The surface that the nanobody covered lay on the helices of a four helix bundle protein from the Parcubacteria group. It mixed charged side chains with serines and aliphatic residues, drawn from two stretches far apart in the chain.

Target sequence: MVETKRKILNFTDLIAYKSSHSLVLKVYEFSKKFPADERFALTNQIRRAAISITSNIAEGFSRQTSNDKSHFYCMAKGSLTELESQLLISKDLGYLNITDHSSLGDLLKDTARLISGLIRSANNR

Starting nanobody: DVQLQESGGGLVQAGGSLRLSCAASGSTDSIIIMGWWRQAPGKEREFVARIHLGGFTKLADSVKGRFTISIDSAENTLALQMNRLKPEDTAVYYCFAEDINEYWGQGTQVTVSS

All structures and binding outcomes described here were predicted by computation, and none was measured. Numbering runs sequentially along each chain and follows no antibody scheme.

In the starting model, the binder's CDR2 supplied salt bridges from Arg50 to target Asp110 and from Lys58 to target Asp106. Its His52 hydrogen-bonded to target Ser19, and its Phe56 lay against target Asp110, Arg113 and Leu114. In CDR1, Ile32 rested on target Lys18, while Glu98 in CDR3 paired with target Lys26. This nanobody served as the first lead, and each design was made from the current lead and compared with it.

The isoleucine 100 to valine variant was predicted to bind the target about as well as the lead. In CDR3, isoleucine had only grazed target Leu25, whereas the shorter valine settled against it. Elsewhere, framework Ile71 lost its contact with target Val2. The gain and loss may have offset each other, and the lead stayed unchanged.

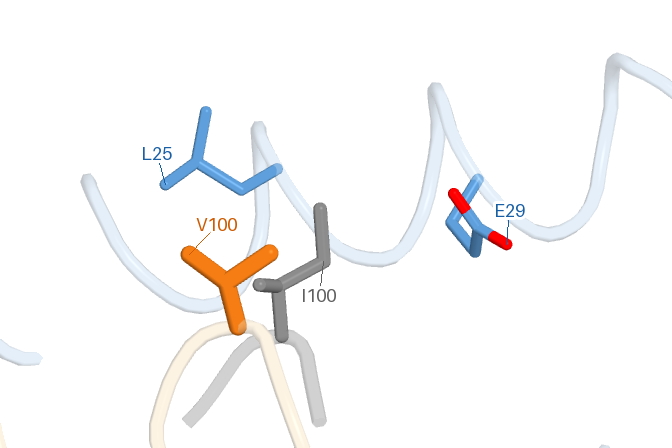
Isoleucine 100 to valine near target Leu25 and Glu29, with the old side chain gray, the new one orange and the target's residues blue. In every panel, a dashed line is a polar contact in that particular model; the text follows the consensus of the predictions, so the two can differ.

Histidine 52 to valine yielded a far looser predicted binder, which was set aside. The CDR2 histidine had hydrogen-bonded to target Ser19 while leaning on target Asp110. The variant could not be placed reliably on the target, but valine has neither a ring nor a polar group, and so probably could not fill either role.

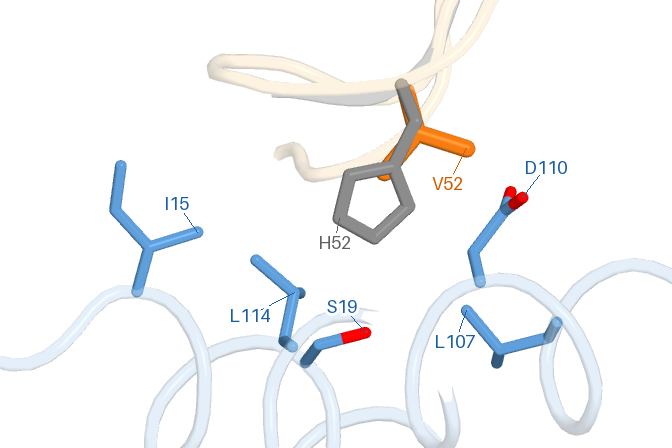
Histidine 52 to valine, laid onto the earlier pose, near target Ser19, Leu107 and Asp110.

Arginine 50 to valine with lysine 58 to alanine gave a strongly negative computed outcome for binding. These CDR2 residues had formed the salt bridges to target Asp110 and Asp106, and their replacements were short and uncharged. No dependable complex emerged. Leaving the acidic patch without partners was a likely cause, although the loss could not be divided between the substitutions.

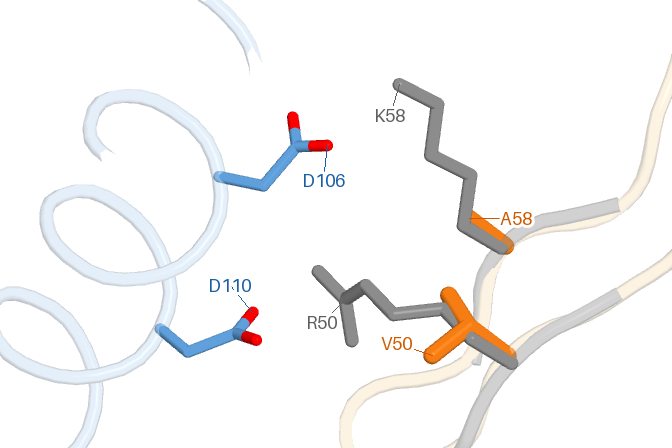
Arginine 50 to valine and lysine 58 to alanine, laid onto the earlier pose, near target Asp106 and Asp110.

Given arginine 50 to leucine and aspartate 99 to alanine, the next design was expected to fall far short of the lead in binding. Its position on the target was again uncertain. Leucine could not reproduce the salt bridge to target Asp110, whereas Asp99 in CDR3 had merely brushed target Lys26. Suspicion therefore fell on the loss of Arg50, though it was never replaced alone.

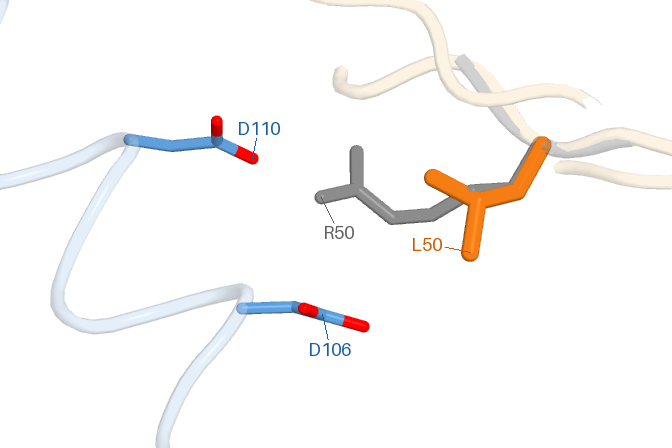
Arginine 50 to leucine, laid onto the earlier pose, near target Asp106 and Asp110.

For leucine 53 to aspartate, predicted binding was much weaker than that of the lead. The CDR2 leucine had made only glancing contact with target Ile15 and Lys18, yet the variant found no convincing placement. A carboxylate might have paired with the lysine, but the cost of shedding its water beside the nonpolar isoleucine plausibly weighed more.

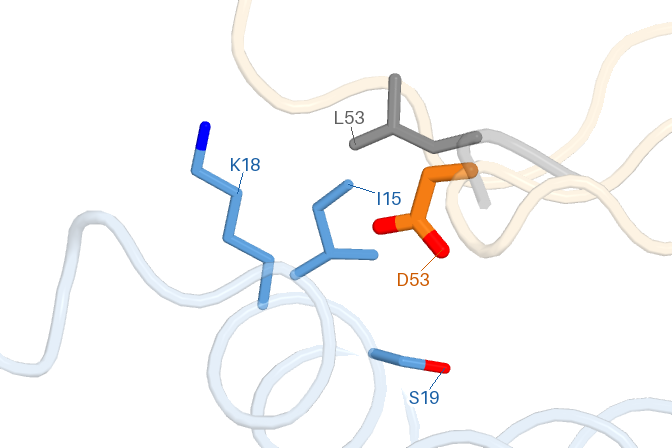
Leucine 53 to aspartate, laid onto the earlier pose, near target Ile15, Lys18 and Ser19.

The glutamate 102 to arginine variant was predicted to bind better, and it became the current lead. The CDR3 glutamate had made no lasting contact, and arginine just reached target Ser103. So light a touch hardly explained the gain. Reversing the charge may have suited the acidic residues along that stretch of the target, although no new salt bridge appeared.

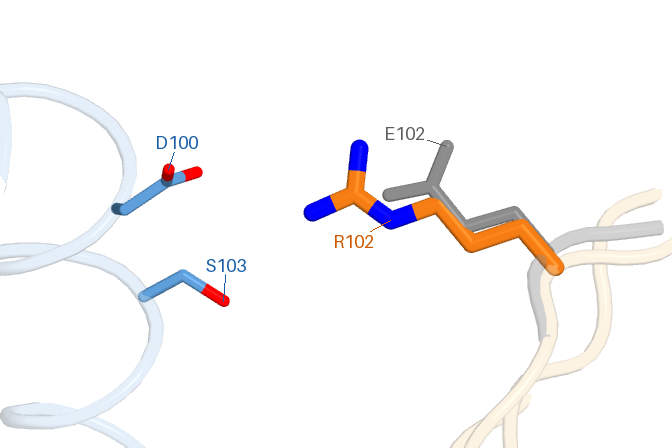
Glutamate 102 to arginine near target Asp100 and Ser103.

Isoleucine 33 to leucine with lysine 58 to phenylalanine yielded a much looser modelled binder and was not kept. Ile33 in CDR1 had been at the fringe of target Asp110, while Lys58 had lain along target Asp106 and paired with its charge. The variant's binding mode was unresolved. An aromatic ring could not replace that salt bridge, but the altered branching at position 33 may also have mattered.

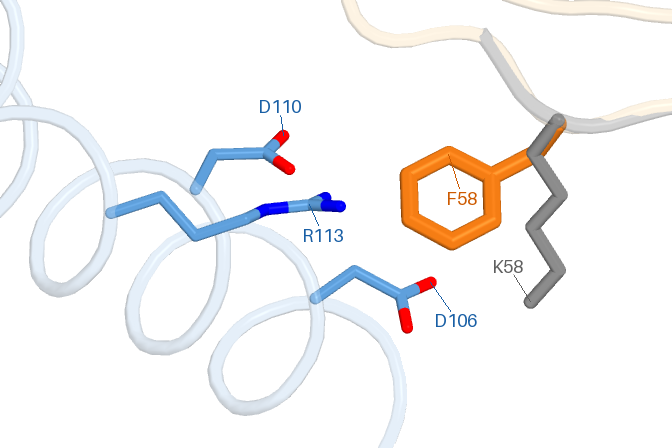
Lysine 58 to phenylalanine, laid onto the earlier pose, near target Asp106, Asp110 and Arg113.

Isoleucine 32 to leucine with glycine 55 to tryptophan was computed to be strongly unfavorable for binding. In the current lead, Ile32 nestled against target Lys18, Ser19 and Ser22, and Gly55 in CDR2 skimmed target Val2. No trustworthy arrangement was found for the variant. Leucine moved the branch point outward and tryptophan added great bulk to a loop, so either could have spoiled the fit.

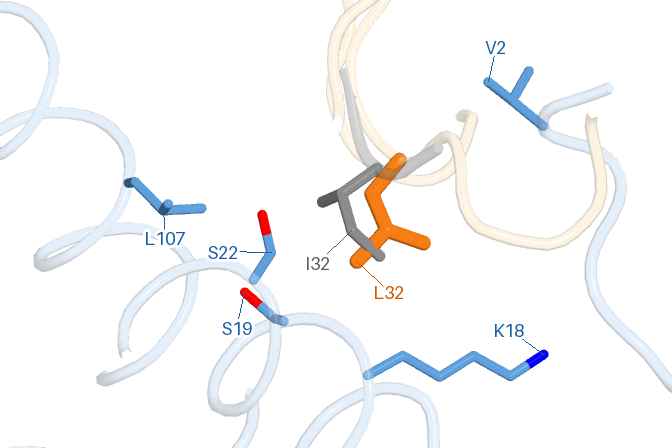
Isoleucine 32 to leucine near target Lys18, Ser19 and Ser22.

With isoleucine 32 to valine and isoleucine 100 to valine, the design was expected to surpass the lead in binding, and both substitutions were carried forward. Val32 kept the contact with target Ser22 but drew back from Lys18 and Ser19. Val100 lay against target Leu25 and Glu29, as isoleucine had in this lead. Its earlier neutrality hinted that position 32 supplied the gain, although the background had since changed. A smaller side chain with the same beta branching perhaps sat more easily against the helix.

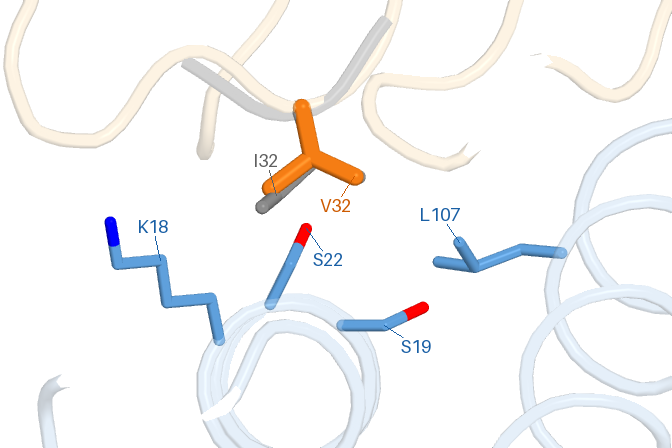
Isoleucine 32 to valine near target Lys18, Ser19 and Ser22.

Phenylalanine 56 to leucine left predicted binding far weaker than that of the current lead. Leucine still met target Asp110 and Arg113 but no longer reached Leu114. Hydrophobic character alone seemed insufficient here, probably because it took the broad face of the ring to span the site and cover the target's leucine.

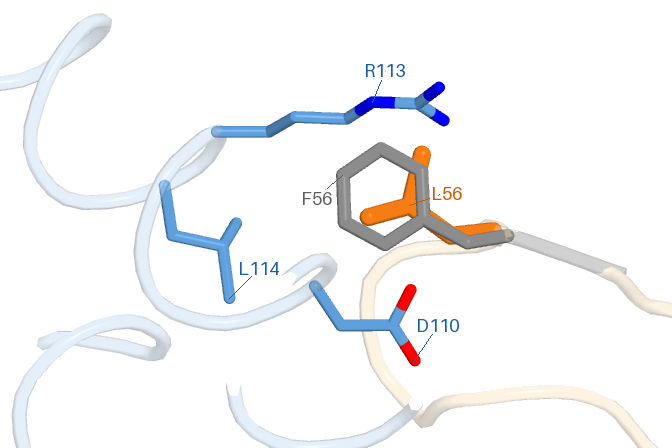
Phenylalanine 56 to leucine near target Asp110, Arg113 and Leu114.

The variant with valine 32 to leucine and valine 100 to isoleucine was predicted to bind much worse. Leu32 leaned on target Ser19 in place of Ser22, and Ile100 kept target Leu25 but lost Glu29. Since isoleucine had been tolerated at position 100 before, the shape of leucine at position 32 was the likelier cause. Both valines stayed.

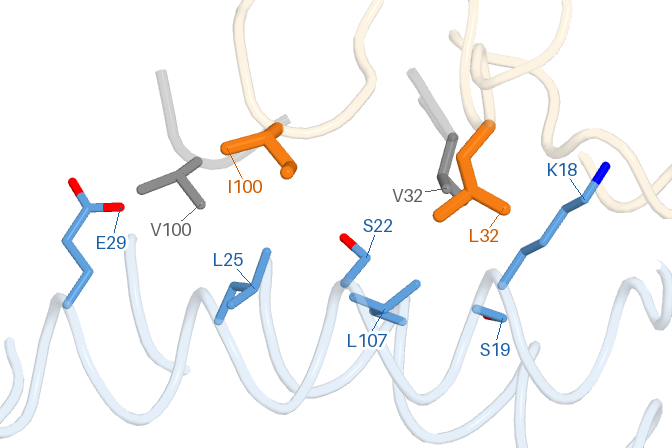
Valine 32 to leucine and valine 100 to isoleucine near target Ser19, Ser22, Leu25 and Glu29.

Valine 32 to glutamine with valine 100 to lysine yielded a far looser predicted binder and was dropped. The compact valines had fitted against target Ser22 and against Leu25 and Glu29, respectively. Long polar replacements could in principle have bonded to the serine and glutamate, but no credible complex resulted. One or both sites apparently depended more on close nonpolar fit.

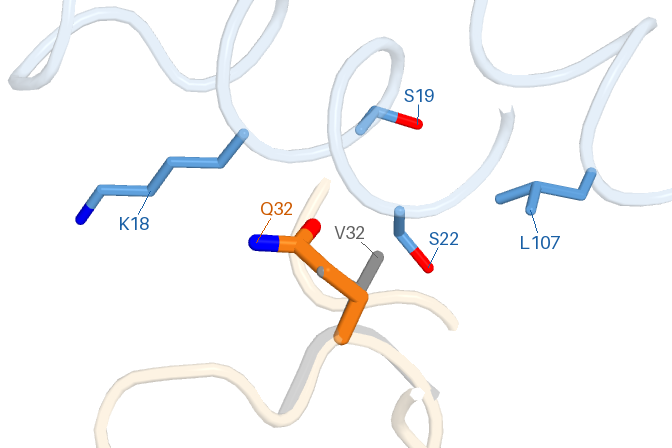
Valine 32 to glutamine, laid onto the earlier pose, near target Lys18, Ser19 and Ser22.

Leucine 53 to isoleucine with glycine 54 to alanine gave a positive computed outcome for binding, and this design became the current lead. Ile53 made firm contact with target Ile15, which leucine had only grazed. Ala54 kept glycine's light touch on Ile15 and extended it to target Leu114, while the binder's unchanged Ile33 came to rest on target Leu107. Together, the CDR2 substitutions appeared to improve the cover of this hydrophobic patch, though neither could be credited alone.

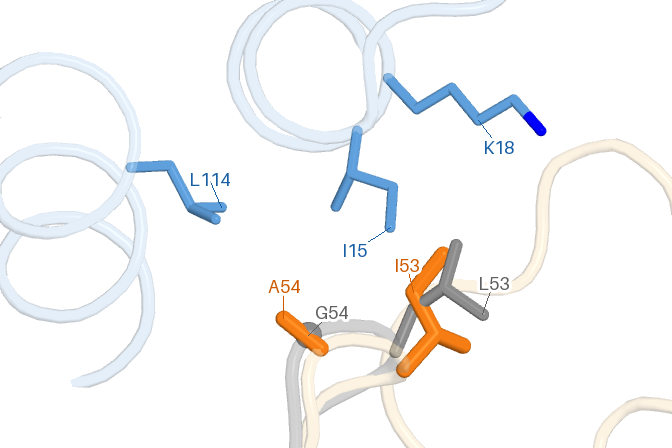
Leucine 53 to isoleucine and glycine 54 to alanine near target Ile15, Lys18 and Leu114.

Given isoleucine 33 to valine and asparagine 101 to arginine, the variant was expected to roughly equal the lead in binding, and it was not adopted. The shorter Val33 retained only a faint contact with target Leu107, while neither residue at position 101 in CDR3 engaged the target steadily. Either the looser packing cost little or the arginine compensated for it.

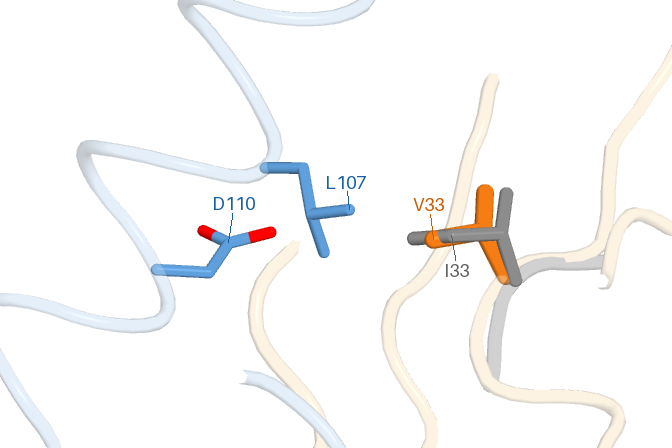
Isoleucine 33 to valine near target Leu107 and Asp110.

For asparagine 101 to arginine alone, predicted binding was on par with that of the lead, which was retained. Arginine again found no lasting partner. This suggested that shortening Ile33 had cost little, and that added positive charge did not help everywhere in CDR3.

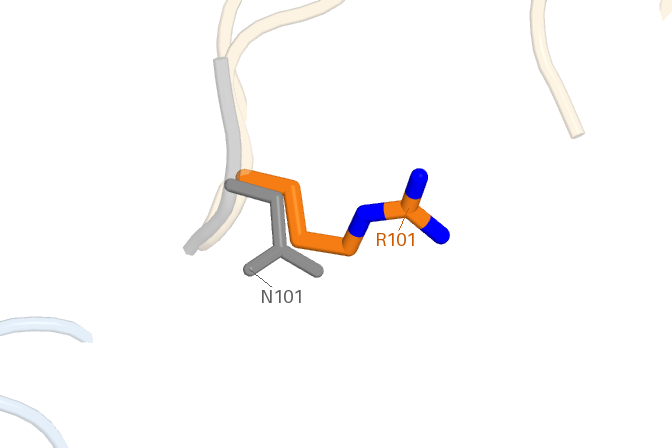
Asparagine 101 to arginine, with no target residue close enough to be drawn.

The glutamate 98 to tyrosine variant was predicted to bind far worse. Tyrosine still lay against target Lys26 and added a hydrogen bond to target Ser103, but it gave up the salt bridge to the lysine. The neutral hydrogen bond was apparently a poor exchange for the charge pair.

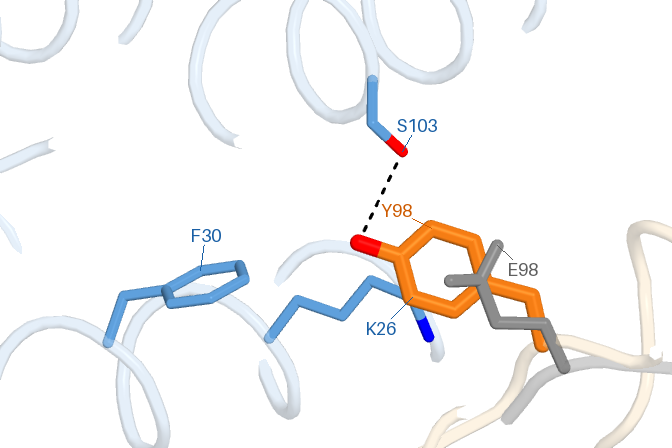
Glutamate 98 to tyrosine near target Lys26, Phe30 and Ser103.

The best design overall therefore carried Val32, Ile53, Ala54, Val100 and Arg102. It was predicted to bind far better than the starting nanobody, with moderate confidence in the modelled interface.

Final nanobody: DVQLQESGGGLVQAGGSLRLSCAASGSTDSIVIMGWWRQAPGKEREFVARIHIAGFTKLADSVKGRFTISIDSAENTLALQMNRLKPEDTAVYYCFAEDVNRYWGQGTQVTVSS

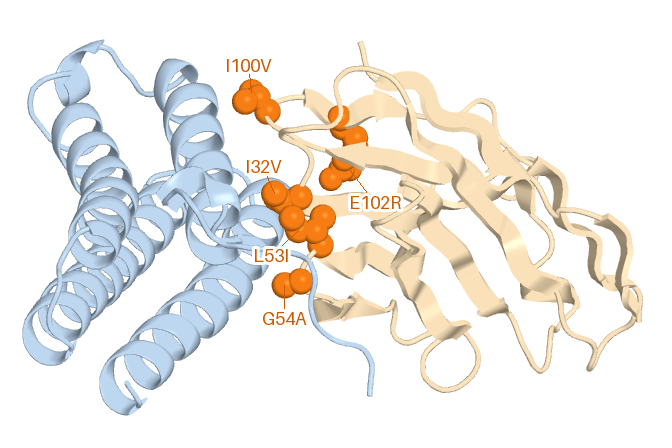
The whole final complex, with the target pale blue, the binder pale orange and the side chains that differ from the start as orange spheres.

For this target, the predictions favored a binder that answered its charges and fitted its helices closely. They favored keeping Arg50 and Lys58 opposite target Asp110 and Asp106, although each was replaced only alongside another substitution, and Glu98 opposite target Lys26. Position 52 called for a side chain like histidine, able to hydrogen-bond to target Ser19, and position 56 for an aromatic ring reaching target Leu114.

Around these anchors, the predictions favored compact aliphatic residues: valine at 32 against target Ser22, valine or isoleucine at 100 against Leu25 and at 33 near Leu107, and isoleucine at 53 with alanine at 54 beside Ile15. Arginine was preferred to glutamate at 102 but made little difference at 101. The changes to avoid were removal of the salt bridges, valine at 52, aspartate at 53 and leucine at 56. On the less certain evidence of paired substitutions, so were leucine or glutamine at 32, tryptophan at 55 and lysine at 100.